Side-chain substitutions in a minibinder against the phosphocarrier protein NPr

The binder covers a largely helical surface of the phosphocarrier protein NPr from Enterobacterales. Two stretches of the target form this patch, one bearing a histidine and several basic side chains, the other several hydrophobic ones. The binder, 92 residues long, meets them with its first and third helices. Every structure and outcome here is a model's prediction about the interface, and none comes from an experiment.

The target sequence is: MIKETLTLNNKTGLHARPASAIAKIVGKCQSKVEFISRDKVIKGKSVIGLMTAGITGGAKVEVICEGTDEEAVFLEIKALFNAGFGEE

The starting binder is: SDDDDDDEVKKVIERVIEELDEAAIAFFAGSSDEESEEGREKIKKTAKEIEKLVEILEEVLAKSDDDDNEELKMVIKNLKELIDILEEYISN

Computed backbone of the complex, before any changes:
């Protein structure tokens, strides 16, 4: 199990485009991926859950990955967060 | 009386949200480049249901100008963006 905190670097927050990018990665993996923000648990496959969580730019989000490919999927998610999802 | 209609609308909204999650999960999980006609039709149906949900929420927004409006405006904006994303995935 990987449990790490990531920072959302884009200024627009976790809106539908970043949420869809995460859901695409999580939808392909074997691991269960969850995000925790302000005591809310959000399924990593749920685009609506991610975009309605109210996660703003600069927010810290806990990512939990558990499965056979947990390290690979975490690194992909971390790369998206670090790149700011290709947004400013 | 019409009070029961509000519960019916809320249940419809919840069902649309669940169908969207199922369609999005199926689309993203089953497809690196899968363009099956069944998957595309499901996503088109979901996008149209989200459009109907947006219309309902915009009517609610038009009746309310107060403190809860910013959260509702954000939800509406995100749903419109999601419609665009779904349409992009199925547009060829």
């Amino acid at each position: 199990m990987i449990k790490e905190t990531l920072t959302l670097n884009n200024k627009t927050g976790l809106h539908a485009r970043p949420a869809s990018a995460i859901a695409k990665i999580v939808g392909k993996c074997q691991s269960k991926v969850e995000f925790i923000s302000r005591d809310k648990v959000i399924k990593g496959k749920s685009v609506i859950g991610l975009m309605t969580a109210g996660i703003t730019g600069g927010a810290k989000v806990e990512v939990i990955c558990e499965g056979t490919d947990e390290e690979a999927v975490f690194l992909e998610i971390k790369a998206l967060f670090n790149a700011g999802f290709g947004e400013e | 009386s019409d009070d029961d209609d509000d519960d019916e609308v809320k249940k419809v909204i919840e069902r649309v949200i669940e169908e969207l999650d199922e369609a999005a999960i199926a689309f993203f999980a089953g497809s690196s480049d899968e363009e099956s006609e069944e998957g595309r039709e499901k996503i088109k149906k979901t996008a149209k249901e989200i459009e109907k949900l947006v219309e309902i929420l915009e009517e609610v927004l038009a009746k309310s100008d107060d403190d809860d409006n910013e959260e509702l405006k954000m939800v509406i904006k995100n749903l419109k963006e999601l419609i665009d994303i779904l349409e992009e995935y199925i547009s060829n």

In the starting model, the first helix places Ile17 and Leu20 against target Ile48, Asp21 against target Ser46, and Phe28 among target Ser20, Ala23, Lys24 and Val47. The third helix brings Asn78, Glu81, Ile85 and Glu88 to the target segment from His15 to Ser20, and Leu79 and Leu82 to target Met51. All substitutions are in the binder. Each mutant is made from, and compared with, the incumbent, meaning the best design so far.

With L20M/F28T/N78D/L82F, computed binding goes down. The model cannot place this mutant reliably, so its new contacts are unknown. Threonine is much smaller than the Phe28 ring, aspartate puts a charge where Asn78 hydrogen-bonds to the backbone of target Ala16, and methionine and phenylalanine reshape the packing against target Ile48, Val47 and Met51. Any of these could be responsible.

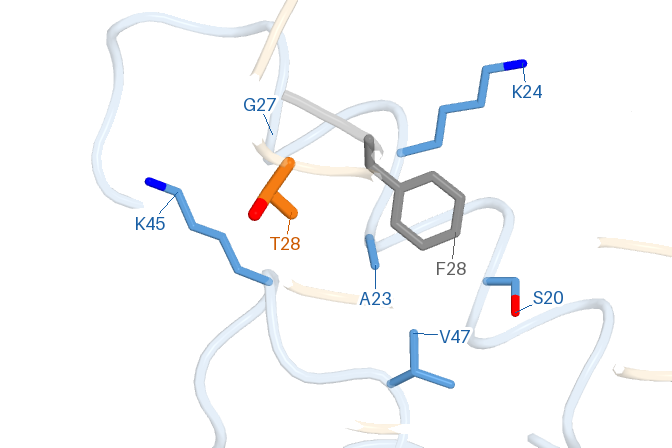
F28T beside target Ser20, Ala23, Lys24 and Val47, with the old side chain gray, the new one orange and target residues blue. Throughout, dashed lines are the polar contacts of just the one model drawn; the description keeps to bonds found in a majority of the models.

I17L/D21S/A29N/N78W also lowers computed binding, and no dependable pose emerges. Serine may be too short to keep the hydrogen bond from Asp21 to target Ser46, while tryptophan is far bulkier than the asparagine lying against target His15 and Met51. The changes next to target Ile48 and Gly27 cannot be judged separately from these.

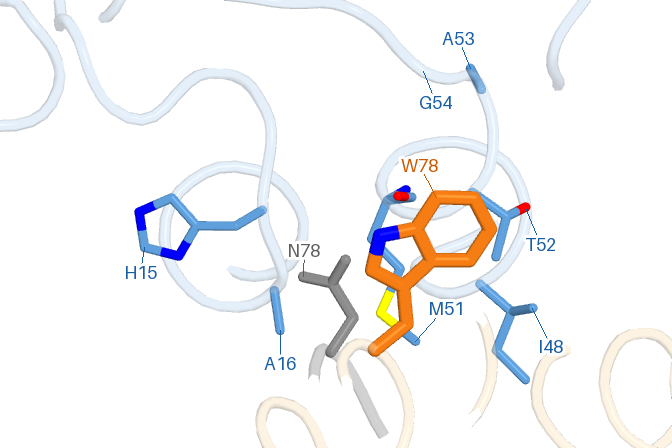
N78W, laid onto the earlier pose, near target His15, Ala16, Met51 and Thr52.

F28Y on its own sends computed binding down. The original ring rests against target Ser20, Ala23, Lys24 and Val47, whereas the tyrosine mutant has no convincing placement. Since the only difference is a hydroxyl, the likely inference is that this site lacks either the room or a hydrogen-bond partner for a polar group at the ring's tip.

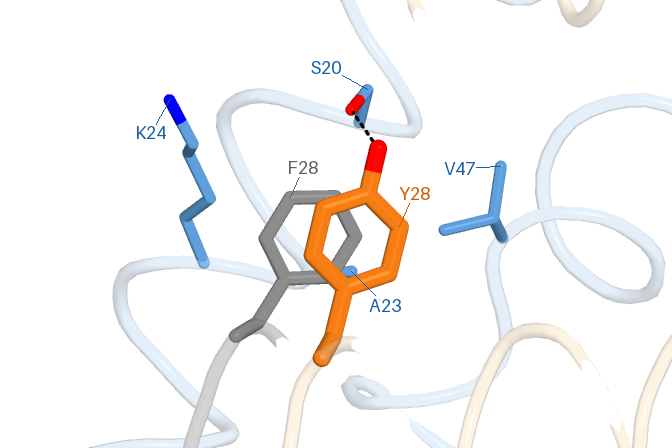
F28Y among target Ser20, Ala23, Lys24 and Val47.

Computed binding falls with the single substitution E81L. Binder Glu81 lies along target His15, Ala16 and Arg17, hydrogen-bonding to the histidine and to the backbone of the arginine. Leucine can make neither bond, and the pose becomes uncertain. This corner of the target appears to need a hydrogen-bond acceptor, for which hydrophobic bulk is a poor replacement.

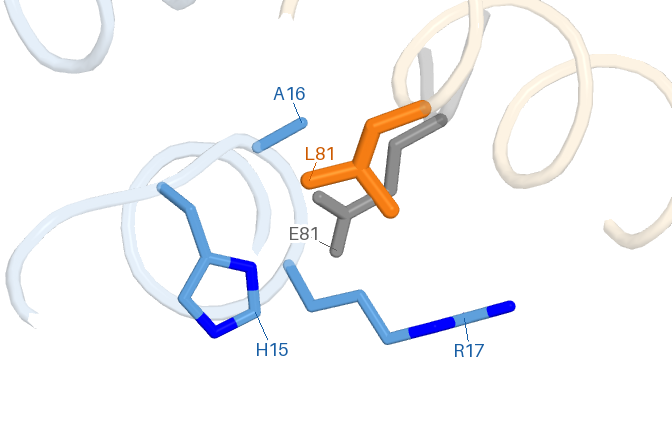
E81L, laid onto the earlier pose, next to target His15, Ala16 and Arg17.

For F28Y/E81H, computed binding again goes down, with no trustworthy complex to inspect. Histidine can form hydrogen bonds, but it lacks the charge and reach that Glu81 offers target His15 and Arg17. The tyrosine is already unfavorable alone, so the histidine's own cost is unclear.

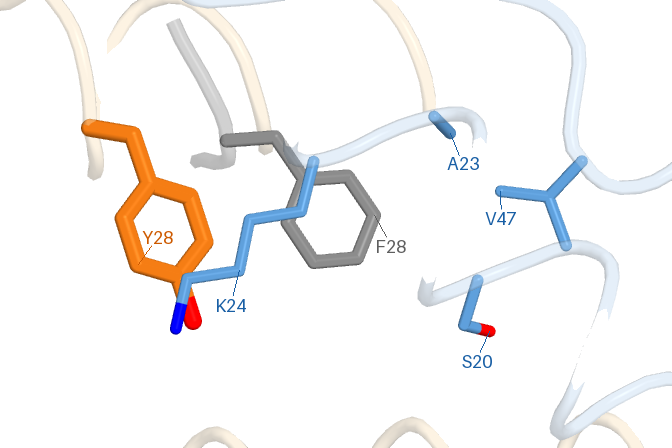
F28Y, laid onto the earlier pose, with target Ser20, Ala23, Lys24 and Val47.

L20E/F28Q/N78H/E81Y brings computed binding down and leaves the binder's position unresolved. Charged or polar groups replace the hydrophobic side chains facing target Ile48 and Val47, while rings replace the hydrogen-bonding residues near target His15. Both kinds of change plausibly mismatch the surface. The starting design remains the incumbent.

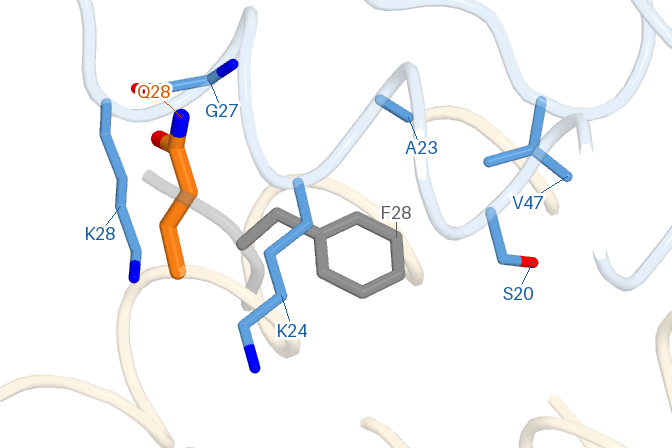
F28Q, laid onto the earlier pose, near target Ser20, Ala23, Lys24 and Val47.

With E18R/I25N/F27I/I90L, computed binding goes up, and this mutant becomes the incumbent. Of the altered positions, only 25 meets the target: isoleucine leans on target Lys45, and asparagine grazes Lys45, Ser46 and Val47. Binder Asp21 gains contact with target Ile48 and Ala29 with target Lys45, while binder Ile17 loosens from Ile48 and Phe28 from target Lys24. A small amide may suit the backbone around this target loop, but the other substitutions could equally act through the binder's fold.

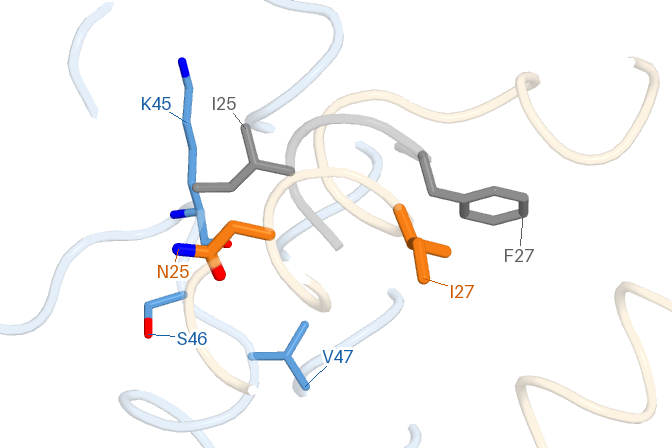
I25N and F27I, shown with target Lys45, Ser46 and Val47.

On this new background, F28Y/E81H drives computed binding sharply down. In the incumbent, Phe28 sits against target Ser20 and Val47, and Glu81 adds a salt bridge with target Arg17 to its hydrogen bonds. A mostly neutral histidine would forfeit that bridge, and the mutant again has no reliable pose. The substitutions carried forward do not make this pair tolerable.

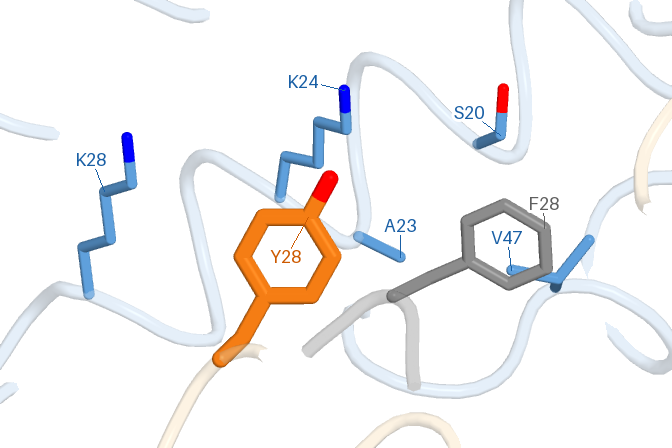
F28Y, laid onto the earlier pose, beside target Ser20, Ala23, Lys24, Lys28 and Val47.

S31K/E55A/L86F raises computed binding and is carried forward. None of these positions, in a loop and the second and third helices, touches the target consistently before or after. Binder Phe28 regains target Lys24, while Ala29 loses target Lys45. The contacts do not clearly explain the gain, although a subtle adjustment of the helical bundle is possible.

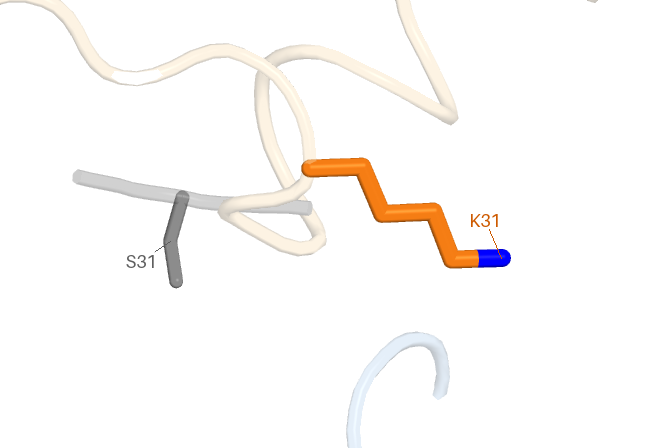
S31K, with the old binder laid onto the new pose and no target residue close enough to draw.

Computed binding drops steeply for I17D/L82Q/E88Q. Binder Ile17 only brushes target Ile48, and Leu82 is in similarly light contact with target Ala16, Ser20, Val47 and Met51, yet the model cannot settle on a pose for the mutant. Glutamine at 82 may bring an unsatisfied polar group into a mostly hydrophobic space, and glutamine at 88 removes the charge that pairs with target Arg17. The share of each substitution is unknown.

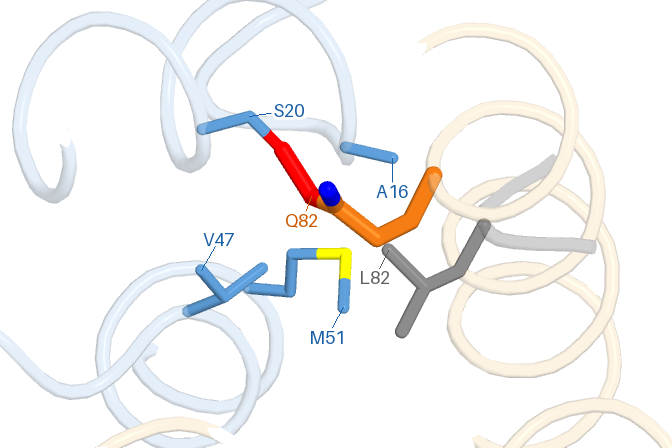
L82Q near target Ala16, Ser20, Val47 and Met51.

Under F28I/N78P, computed binding goes down. Isoleucine keeps the target neighbors of Phe28, but proline gives up Asn78's contact with target His15 and its hydrogen bond to the Ala16 backbone, resting instead on target Met51 and Thr52. Binder Glu81 loses His15 too, and Leu79 loses Met51. New contacts, including a bond from Glu81 to the Ala16 backbone, apparently fail to compensate. The rearrangement points toward the proline, which can distort a helix, though it is not tested alone.

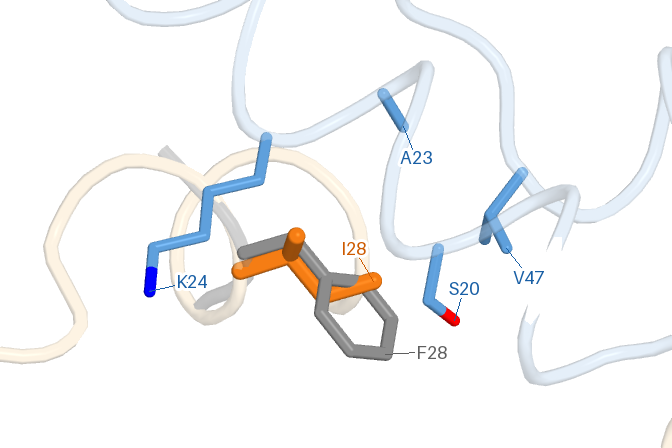
F28I among target Ser20, Ala23, Lys24 and Val47.

F28I/E81P produces a large fall in computed binding, with no credible placement of the binder. Proline removes the carboxylate that engages target His15 and Arg17 and may also bend the third helix. Since Ile28 can retain the ring's contacts in the preceding mutant, position 81 is the likelier cause.

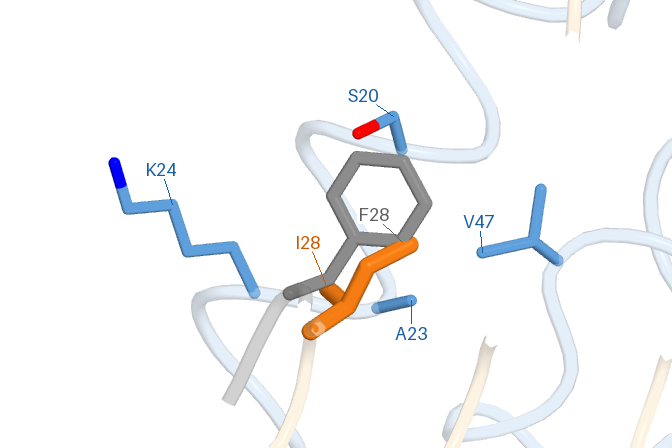
F28I, shown with target Ser20, Ala23, Lys24 and Val47.

L20V alone takes computed binding up and gives a new incumbent. Leucine at this first-helix position only skims target Ile48, whereas valine packs against it. A shorter side chain making the better contact suggests that fit matters more than size here: the compact, branched valine may let the two surfaces settle together.

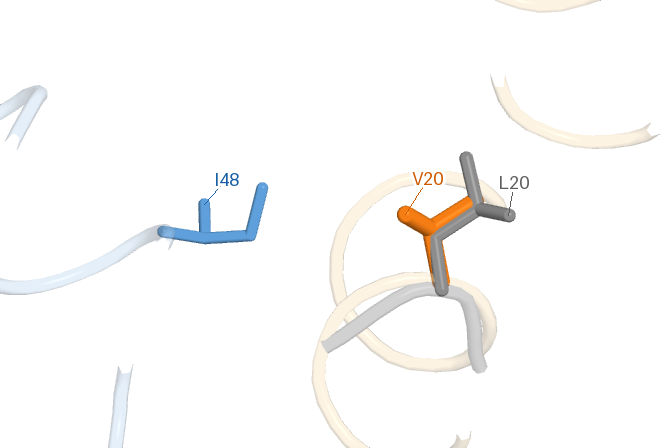
L20V next to target Ile48.

Computed binding rises with D6A/V16K, and both substitutions are kept. Neither position has a stable contact with the target in either design, so the interface offers no explanation. Alanine and lysine generally favor helices more than aspartate and valine do, which might steady the first helix.

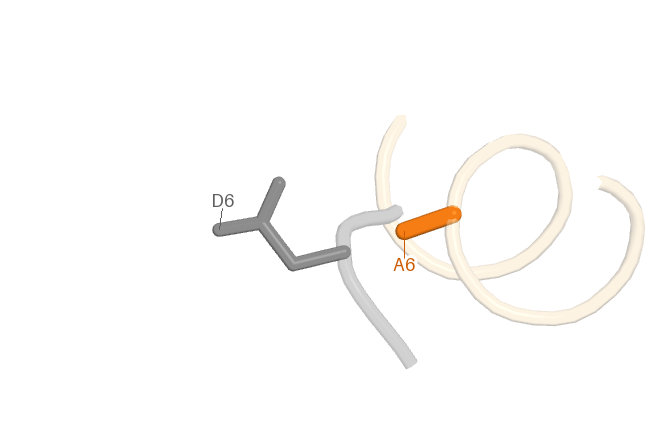
D6A, with no target residue close enough to draw.

F28Q/L79V/E88D sends computed binding far down, and its pose is too uncertain to interpret. Glutamine replaces the ring against target Ala23 and Val47 with a polar group, valine shortens the side chain on target Met51, and aspartate keeps the charge facing target Arg17 but reduces its reach. Several contacts may therefore weaken at once.

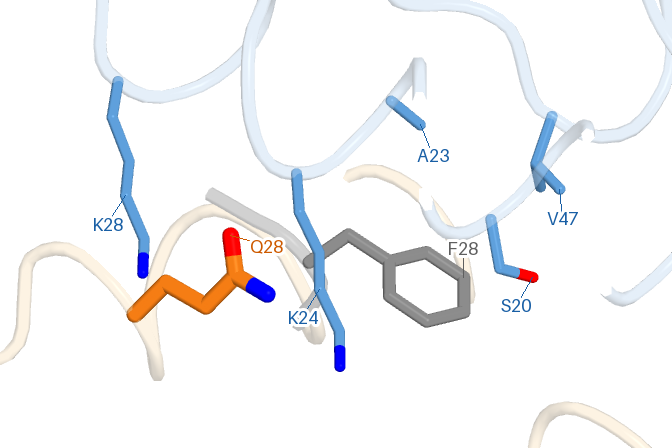
F28Q, laid onto the earlier pose, beside target Ser20, Ala23, Lys24, Lys28 and Val47.

I56L/V75N leaves computed binding essentially unchanged, and the incumbent stays. Position 56, in the second helix, lies away from the target, while asparagine at 75 touches target Thr52 just as valine does. This edge of the interface seems to accept either a polar or a nonpolar side chain of modest size.

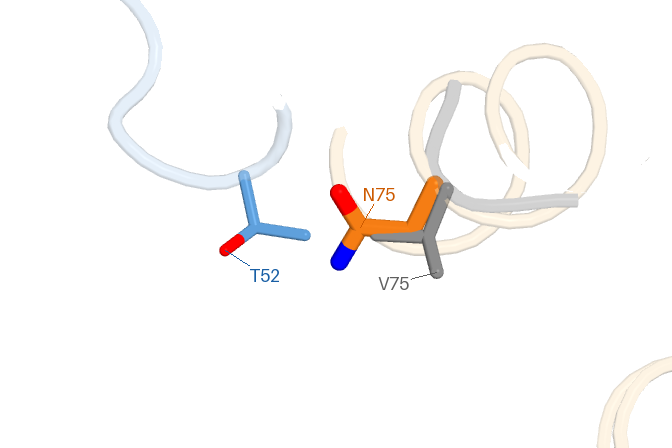
V75N against target Thr52.

With F28L/A29L/L79T/I85F, computed binding goes down markedly. Leu28 retains only target Ser20 from the ring's neighbors, and Thr79 leaves target Met51 for a faint contact with Ile48. The larger Leu29 spreads to target Lys24 and Lys28, and Phe85 adds target Ser20. However, binder Asn25 loses its hydrogen bond to the backbone of target Val47, and Asn78 trades target His15 and Ala16 for Thr52. Added bulk at the margins seems not to repay these losses.

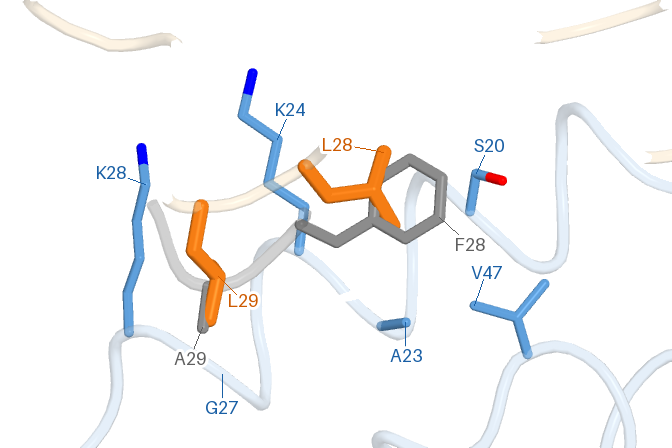
F28L and A29L with target Ser20, Ala23, Lys24, Gly27, Lys28 and Val47.

For I17E/E71R/K80F, computed binding holds about level, and the substitutions are not kept. Glu17 lies more fully against target Ile48 than isoleucine does, Arg71 forms a new hydrogen bond to the backbone of target Thr52, and position 80 remains out of contact. Extra peripheral contacts thus bring no net benefit here, perhaps because they compete with water.

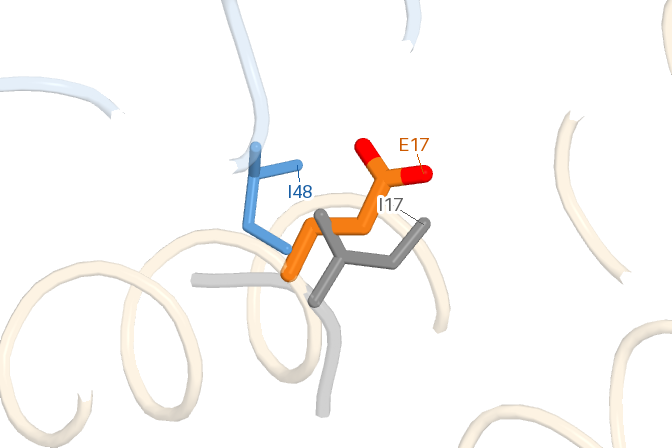
I17E beside target Ile48.

A29R/E81K/L82Y/Y89L takes computed binding a long way down, and the binder shifts on the target. Lys81 abandons target His15 and Arg17 for Thr52, Tyr82 lies on target Ile48, and Leu89 meets target Met51 in place of the tyrosine's hydrogen bond to target Lys24. Arg29 hardly reaches target Gly27, and binder Phe28 loses target Ala23 and Lys24. Charge reversal beside target Arg17 is a plausible driver, although the other substitutions may contribute.

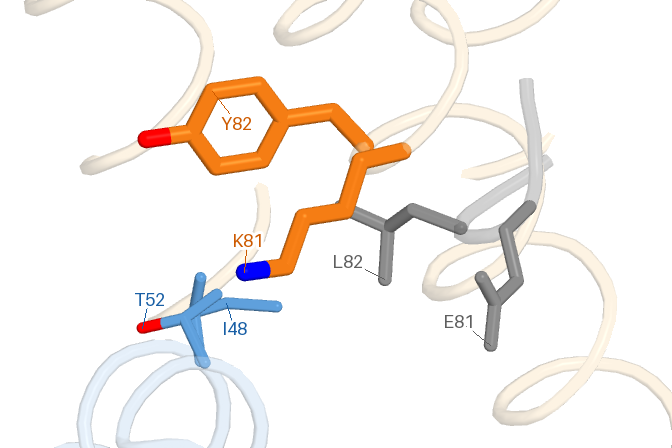
E81K and L82Y with target Ile48 and Thr52, the old binder laid onto the new pose.

The best design overall is the incumbent carrying D6A/V16K/E18R/L20V/I25N/F27I/S31K/E55A/L86F/I90L. Its computed binding is far above that of the start, and its interface is predicted with confidence.

Its sequence is: SDDDDADEVKKVIERKIREVDEAANAIFAGKSDEESEEGREKIKKTAKEIEKLVAILEEVLAKSDDDDNEELKMVIKNLKELIDIFEEYLSN

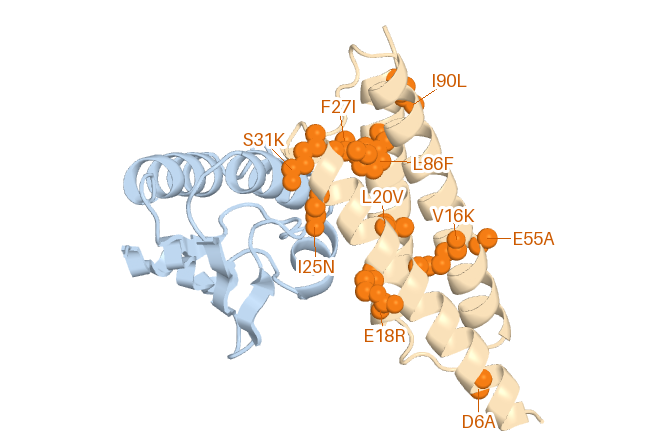
The final complex, with the target pale blue, the binder pale orange and side chains that differ from the start as orange spheres.

The predictions favor a binder that pairs hydrophobic packing on one side of the patch with polar contacts on the other. Binder position 28 is best served by phenylalanine against target Ser20, Ala23, Lys24 and Val47, and position 20 by a compact valine against target Ile48, with Leu79 covering target Met51. Glu81 supplies a carboxylate to target His15 and Arg17, supported by Asn78 at the Ala16 backbone, Ile85 against Ala16 and Arg17, and Glu88 in a salt bridge with Arg17. Asp21 bonds to target Ser46 and the Ile48 backbone, Asn25 to the backbone of target Lys45 and Val47, and Tyr89 to target Lys24.

The clearest things to avoid are a hydroxyl on the ring at 28 and loss of the carboxylate at 81. Prolines at 78 or 81, and polar or bulky replacements for Leu82, also accompany lower computed binding, though only in combination with other substitutions. Positions 17 and 75 appear more forgiving, and residues away from the interface deserve attention, since changing them can raise predicted binding without their touching the target.